Mutating a minibinder against ribosomal protein bS6

The target is the bacterial small ribosomal subunit protein bS6.

Target sequence: MNTYELMLIINPQLTDAEVAEAVEKAKKVLTDEKGEVLAEDRLGRKKFSHAVNKNRDGYYVYMKVKATPESVKVINHALKLQETVLRALMMKATVEPVAVKKP

Starting binder sequence: SKRRIREMEKEWEPIMEEVISILKREGGISEKGAERFKEKAMKLIEKFGVTSKELAALLLDIFAEAPEKVEEQMEEVFQELFSQFMAQMAANQ

Folding the sequences together gives this model.
Amino acid sequence: MNTYELMLIINPQLTDAEVAEAVEKAKKVLTDEKGEVLAEDRLGRKKFSHAVNKNRDGYYVYMKVKATPESVKVINHALKLQETVLRALMMKATVEPVAVKKP
Amino acid sequence: SKRRIREMEKEWEPIMEEVISILKREGGISEKGAERFKEKAMKLIEKFGVTSKELAALLLDIFAEAPEKVEEQMEEVFQELFSQFMAQMAANQ
Repeated sequence: MNTYELMLIINPQLTDAEVAEAVEKAKKVLTDEKGEVLAEDRLGRKKFSHAVNKNRDGYYVYMKVKATPESVKVINHALKLQETVLRALMMKATVEPVAVKKP
Repeated sequence: SKRRIREMEKEWEPIMEEVISILKREGGISEKGAERFKEKAMKLIEKFGVTSKELAALLLDIFAEAPEKVEEQMEEVFQELFSQFMAQMAANQ
């Protein structure tokens, strides 16, 4: 199991209730793949997108998750198939050096 | 802290705009272009003490504008940068 940081851009035209539902669906994708959500932060409509025809912010959601490396592609693909999710970016958060502590 | 974030985003903007321009114009980024991007990003990260959550948000801003056909390439570039960042944070502990 590795720790990942997952960023989502949710459709900014959704109501807050619809965003909450989209986040819950995203969490279900993770738990269906035996992942664990360690932290969640709904960052809101904080940033402009430089989109040519649509100059609207997305609704940014941050999660820290535990998942197997094998599941990352499946999770990422499933998240991108959801119509409410405009973008998904899942990055391995920590590469810890092997600690050699001997008695 | 709010001033740090505003200054950080101001310096990020030209880096982000350059990458987005390359991606839209050329349909991808070269290995040299990716290395130059990662180098500029790491310098900004060091200058402002960027956290992992902040870096993820900065990268997502680029990702929001990237053409869909280059998403996998940019995911790899972003992962390489993120890994370099995490390794440097661990070394600085």

All structures and binding effects here come from computed models of the complex, not from measurements.

Problem: What does F to H at position 78, in the binder's fourth helix, do to the complex?

Solution: It is predicted to destabilize it severely. F78 rests against the target's L89, whereas the histidine variant cannot be placed reliably on the target. A smaller, more polar ring is probably a poor partner for leucine.

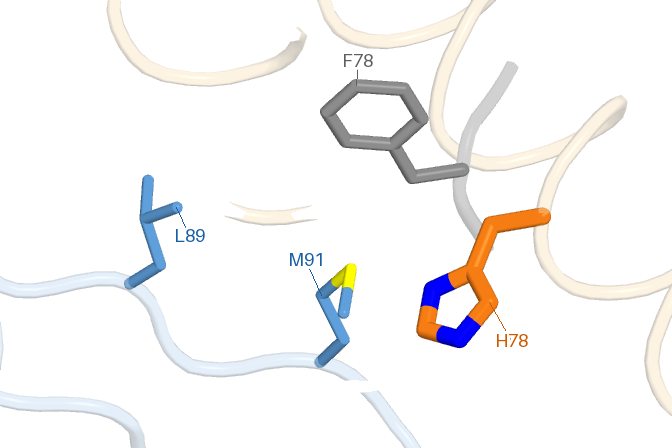
F to H at position 78, with the old side chain in gray, the new one in orange, and target residues L89 and M91 in blue. Throughout, dashed lines are the polar contacts of just the one model drawn; the description keeps to bonds found in a majority of the models.

Problem: In the same helix, how does E to D at position 71 fare?

Solution: Binding is predicted to weaken. E71 forms a salt bridge with the target's K80, while the shorter aspartate pairs with target R87. The backbone of binder A64 also gains a hydrogen bond to target R56, but these contacts apparently cannot make up for losing the reach to K80.

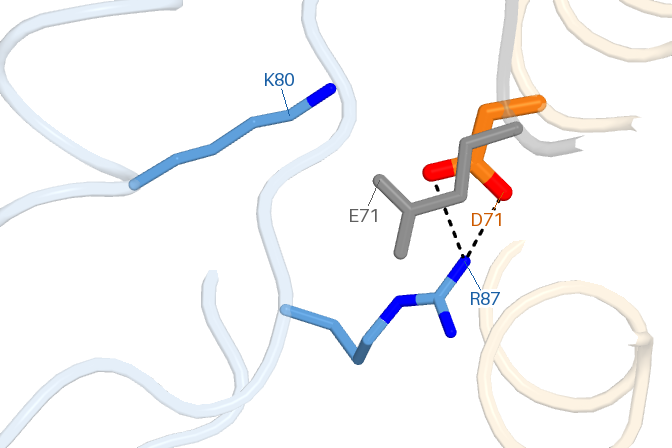
E to D at position 71, with target K80 and R87.

Problem: What happens with F to I at position 63, in the binder's third helix?

Solution: This mutation is predicted to weaken binding. F63 lies against target R87 and L89 and hydrogen bonds to R87 through its backbone, but isoleucine only grazes R87. The binder shifts, gaining some contacts and losing others, including that between its M86 and target A93. Branching close to the backbone may be the wrong shape here.

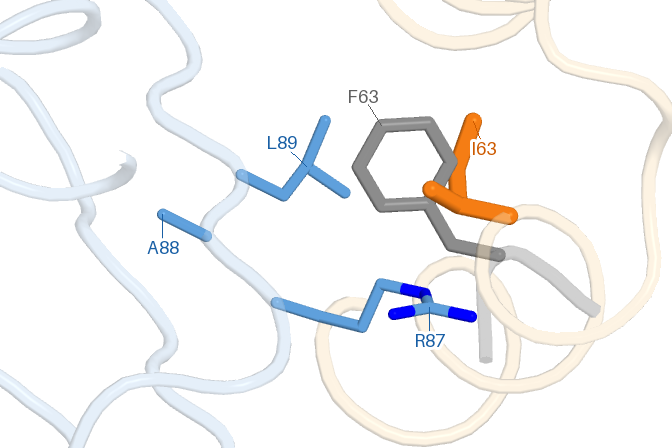
F to I at position 63, beside target R87, A88 and L89.

Problem: And F to W at position 63?

Solution: Tryptophan is also predicted to destabilize the complex. It keeps the packing with target R87 and L89 and trades the R87 hydrogen bond for one to the backbone of target A88. Farther away, binder K53 gains packing, but S52 and M86 lose their target partners, E5 and A93. Accommodating the larger ring may disturb the rest of the interface.

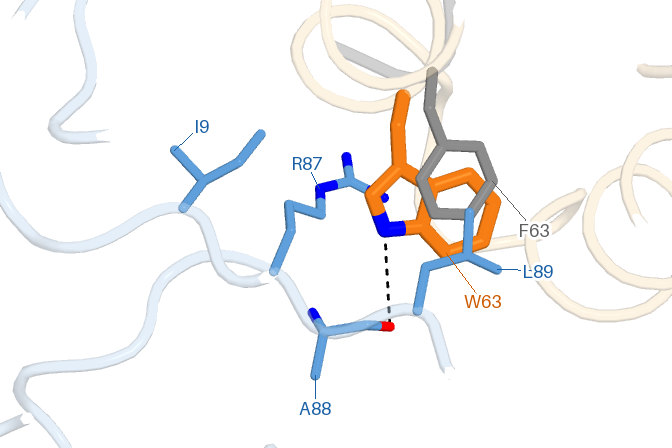
F to W at position 63, among target I9, R87, A88 and L89.

Problem: What is the effect of D to S at position 61, also in the third helix?

Solution: It is predicted to weaken binding, so the starting design remains the parent sequence. D61 hydrogen bonds to the target's Y60, whereas serine sits against target F48 and R56. That packing, with a little more elsewhere, seems not to replace the bond to tyrosine.

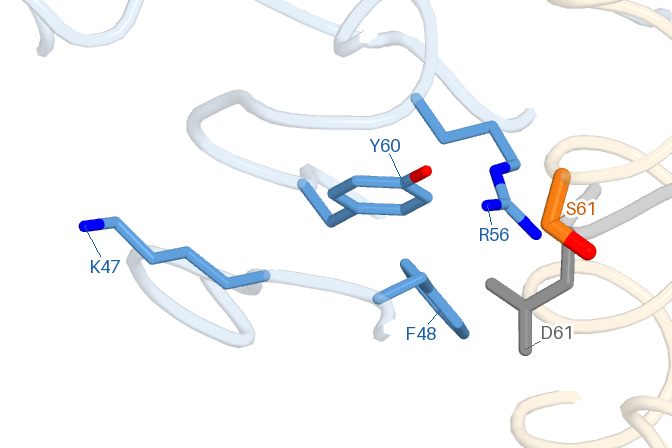
D to S at position 61, with target K47, F48, R56 and Y60.

Problem: Over in the binder's first helix, what comes of M to K at position 16?

Solution: The mutation is predicted to strengthen binding, and it joins the parent sequence. Methionine has no consistent contact with the target, but lysine donates a hydrogen bond to S49 in a target loop. Binder E13 also gains a bond to S49, and binder E65 to its backbone. A long side chain with a polar tip plausibly helps organize these groups around the loop.

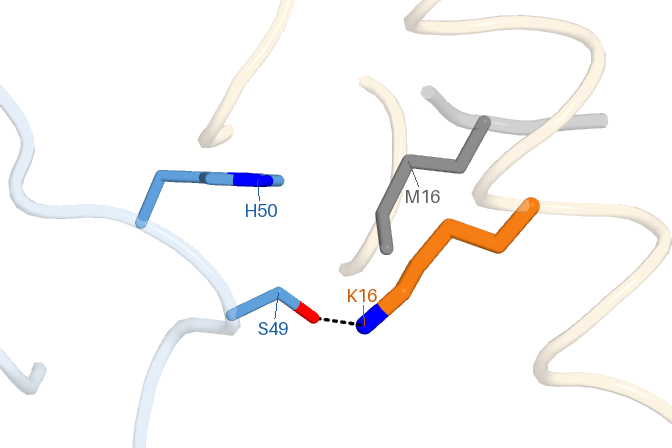
M to K at position 16, near target S49 and H50.

Problem: With K16 in the binder, how does D to S at position 61 turn out?

Solution: The complex is predicted to be strongly destabilized. In this parent sequence, D61 makes a salt bridge with target K46 as well as its bond to target Y60. Serine keeps neither, and binder E65 loses its bond to the target's S49 backbone. The penalty may be greater because there is now more to lose.

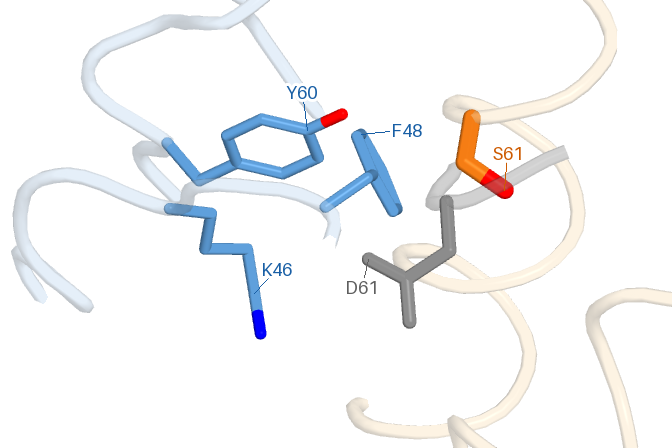
D to S at position 61, with target K46, F48 and Y60.

Problem: Next door in the third helix, what about L to D at position 60?

Solution: Binding is predicted to weaken drastically. L60 nestles against M7, I9, Y60 and L89 on the target's strands, and with aspartate no trustworthy binding arrangement emerges. The likely cause is the cost of burying a charge against this largely hydrophobic patch.

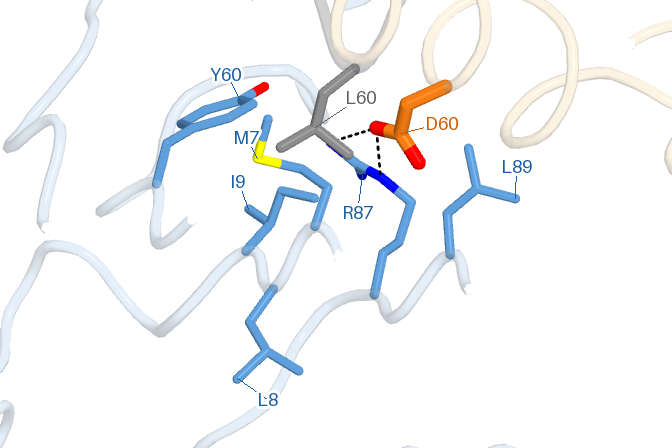
L to D at position 60, facing target M7, I9, Y60 and L89.

Problem: How does the complex respond to K to R at position 53, early in the third helix?

Solution: It is predicted to become much less stable. K53 forms a salt bridge with target D41 and leans on target Y62. Arginine retains both and adds packing against target D41 and L43, so the contacts do not explain this result.

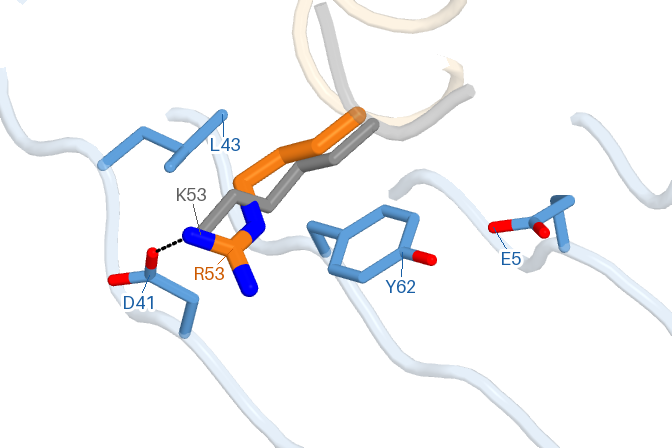
K to R at position 53, with target E5, D41, L43 and Y62.

Problem: What does A to I at position 87, late in the fourth helix, bring?

Solution: This round's mutation is predicted to weaken binding. Neither residue makes lasting contact with the target, so the interface offers no clear reason.

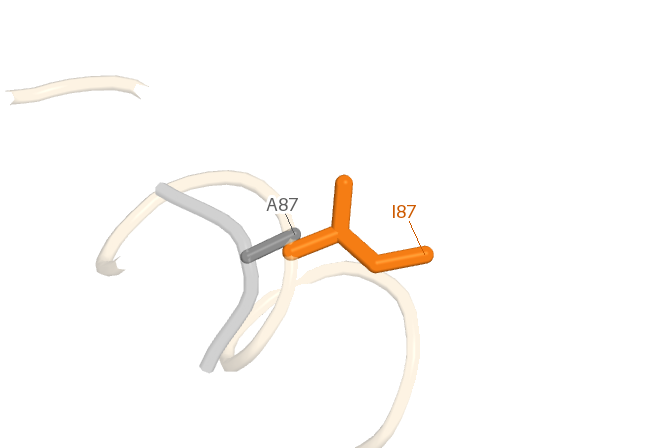
A to I at position 87, with no target residue close enough to draw.

Problem: Back in the third helix, what happens with L to G at position 60?

Solution: Glycine is predicted to stabilize the complex and is carried forward with K16 in the parent sequence. It only brushes target I9, Y60 and L89, where leucine packs, but binder F63 gains packing with target A88, and binder K53 with target D41. Removing the side chain may let the helix settle against the target without burying a charge, as aspartate would.

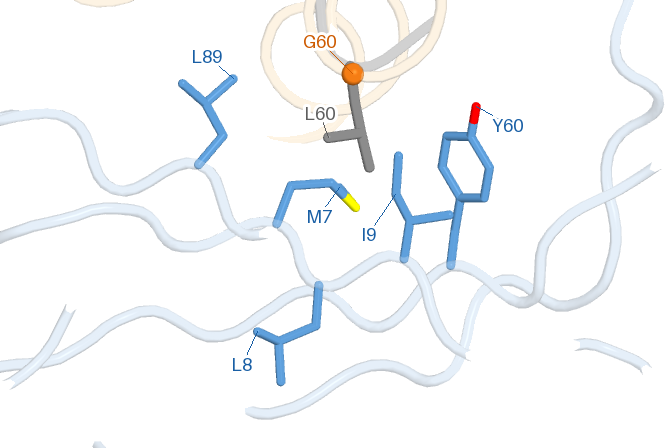
L to G at position 60, facing target M7, L8, I9, Y60 and L89.

Problem: In this new parent sequence, how does F to L at position 63 fare?

Solution: Predicted binding is about the same, and F63 stays. Leucine loses the packing with target A88 but preserves that with R87 and L89, along with the backbone bond to R87. Isoleucine and tryptophan both lose that bond, which may explain the difference, though they were tried in an earlier parent sequence.

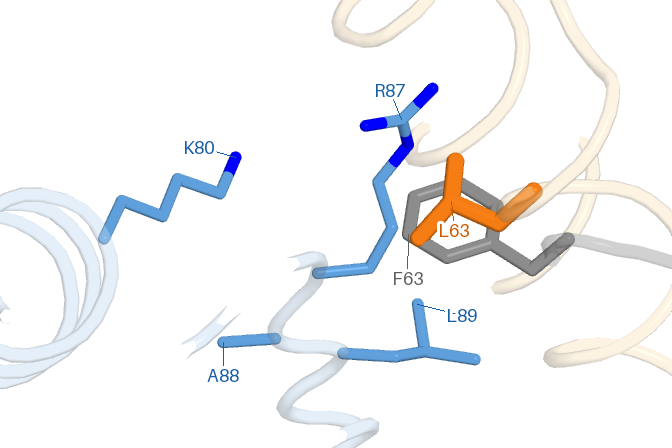
F to L at position 63, with target K80, R87, A88 and L89.

Problem: What follows from Q to Y at position 79, in the fourth helix?

Solution: The mutation is predicted to destabilize the complex greatly. Q79 lies along target M91 and K92 and hydrogen bonds to the K92 backbone, while the tyrosine variant has no dependable placement. A bulky, rigid ring probably cannot reproduce the fit of glutamine's slender amide.

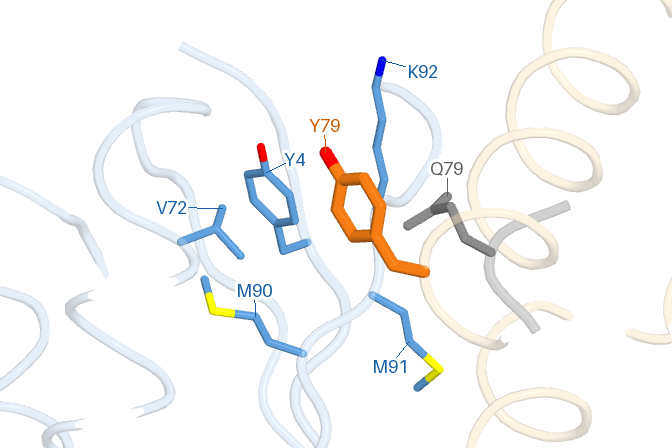
Q to Y at position 79, near target Y4, V72, M90, M91 and K92.

Problem: What about L to Y at position 59, in the third helix?

Solution: It is predicted to weaken binding sharply. L59 touches target M91, and tyrosine reaches both M91 and L89. Although other packing appears too, binder E71 loses a salt bridge to target R87 that is present in the parent sequence. The larger ring and its hydroxyl may be awkward to fit against this nonpolar surface.

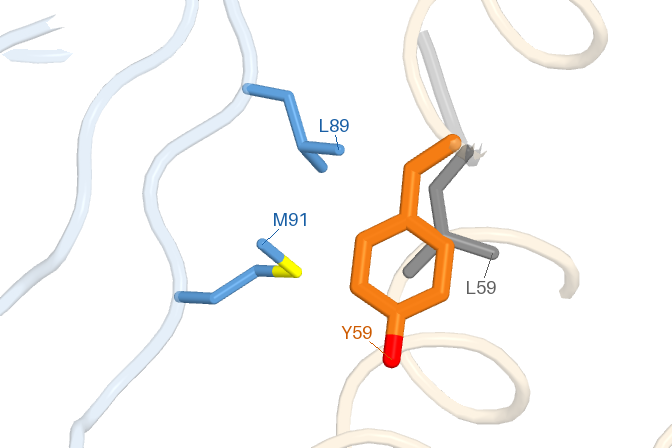
L to Y at position 59, against target L89 and M91.

Problem: With both K16 and G60 in the binder, what does D to S at position 61 do?

Solution: The predicted stability of the complex hardly changes, and D61 is retained. Serine again gives up the bonds to target K46 and Y60, but now binder A64 gains packing with target I9, and binder E65 with target V52. These contacts may compensate, suggesting that a mutation's cost depends on its neighbors.

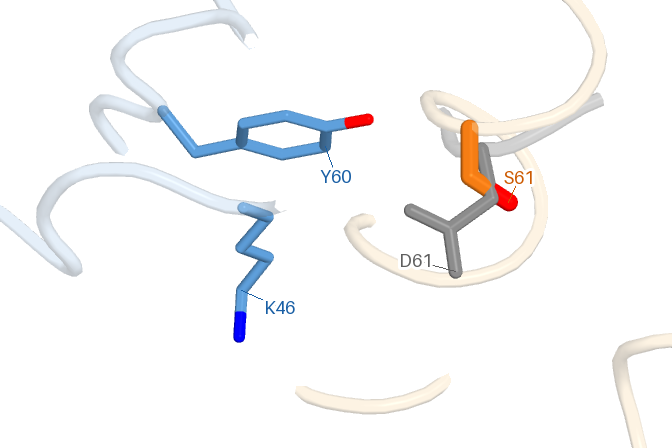
D to S at position 61, with target K46 and Y60.

Problem: How does a charge reversal in the fourth helix, E to R at position 75, play out?

Solution: It is predicted to leave binding essentially unchanged, and the parent sequence keeps E75. The salt bridge to target K80 gives way to hydrogen bonds with target N76 and the A88 backbone, while binder A66 and E71 lose their links to target R87. The gains and losses appear to cancel.

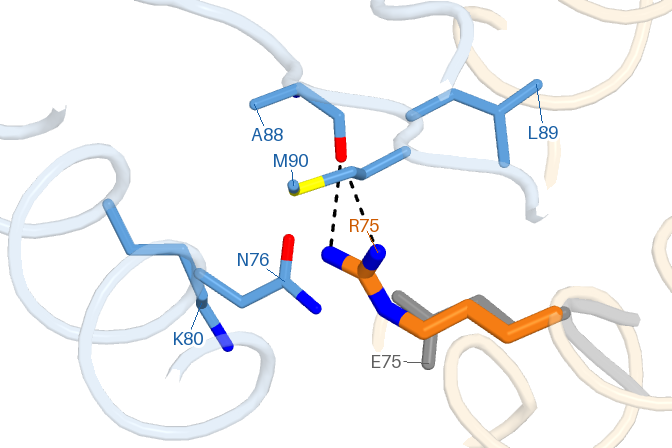
E to R at position 75, with target N76, K80, A88, L89 and M90.

The best design in the series combines M to K at position 16 with L to G at position 60, and is predicted to bind much more strongly than the starting design.

Final sequence: SKRRIREMEKEWEPIKEEVISILKREGGISEKGAERFKEKAMKLIEKFGVTSKELAALLGDIFAEAPEKVEEQMEEVFQELFSQFMAQMAANQ

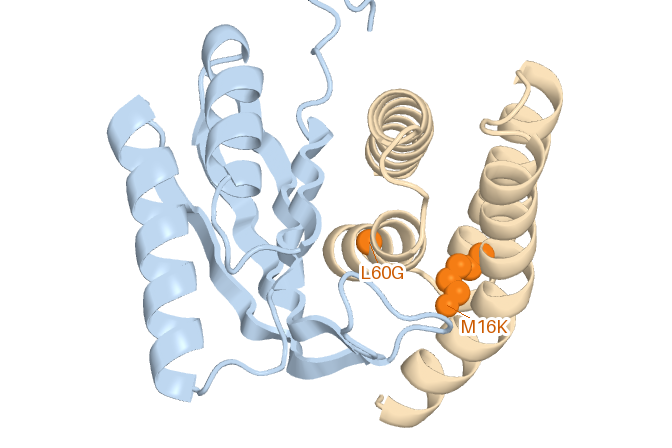
The whole final complex, with the target in pale blue, the binder in pale orange and the mutated positions as orange spheres.

The predictions favor a binder whose third and fourth helices cover the target's strands with well-fitted nonpolar side chains: leucine at 59 against target M91, phenylalanine at 78 against target L89, and phenylalanine or leucine at 63 against target R87 and L89. Binder F82 and M86 extend this surface to target A93, though neither was varied. At binder position 60, glycine is preferred over leucine.

Around that core, the models favor specific polar partners: lysine at 16 for target S49, lysine at 53 for target D41, glutamate at 71 for target K80 and R87, and glutamine at 79 for the target's K92 backbone. Aspartate at 61 suits target K46 and Y60, with serine matching it only in the G60 binder, while position 75 accepts glutamate or arginine.

The predictions argue most strongly against aspartate at binder position 60, histidine at 78, tyrosine at 59 or 79, arginine at 53, and serine at 61 when K16 is paired with L60. They also disfavor isoleucine or tryptophan at 63, aspartate at 71 and isoleucine at 87. Against this target, neither preserving a charge nor adding contacts guarantees that predicted binding will hold.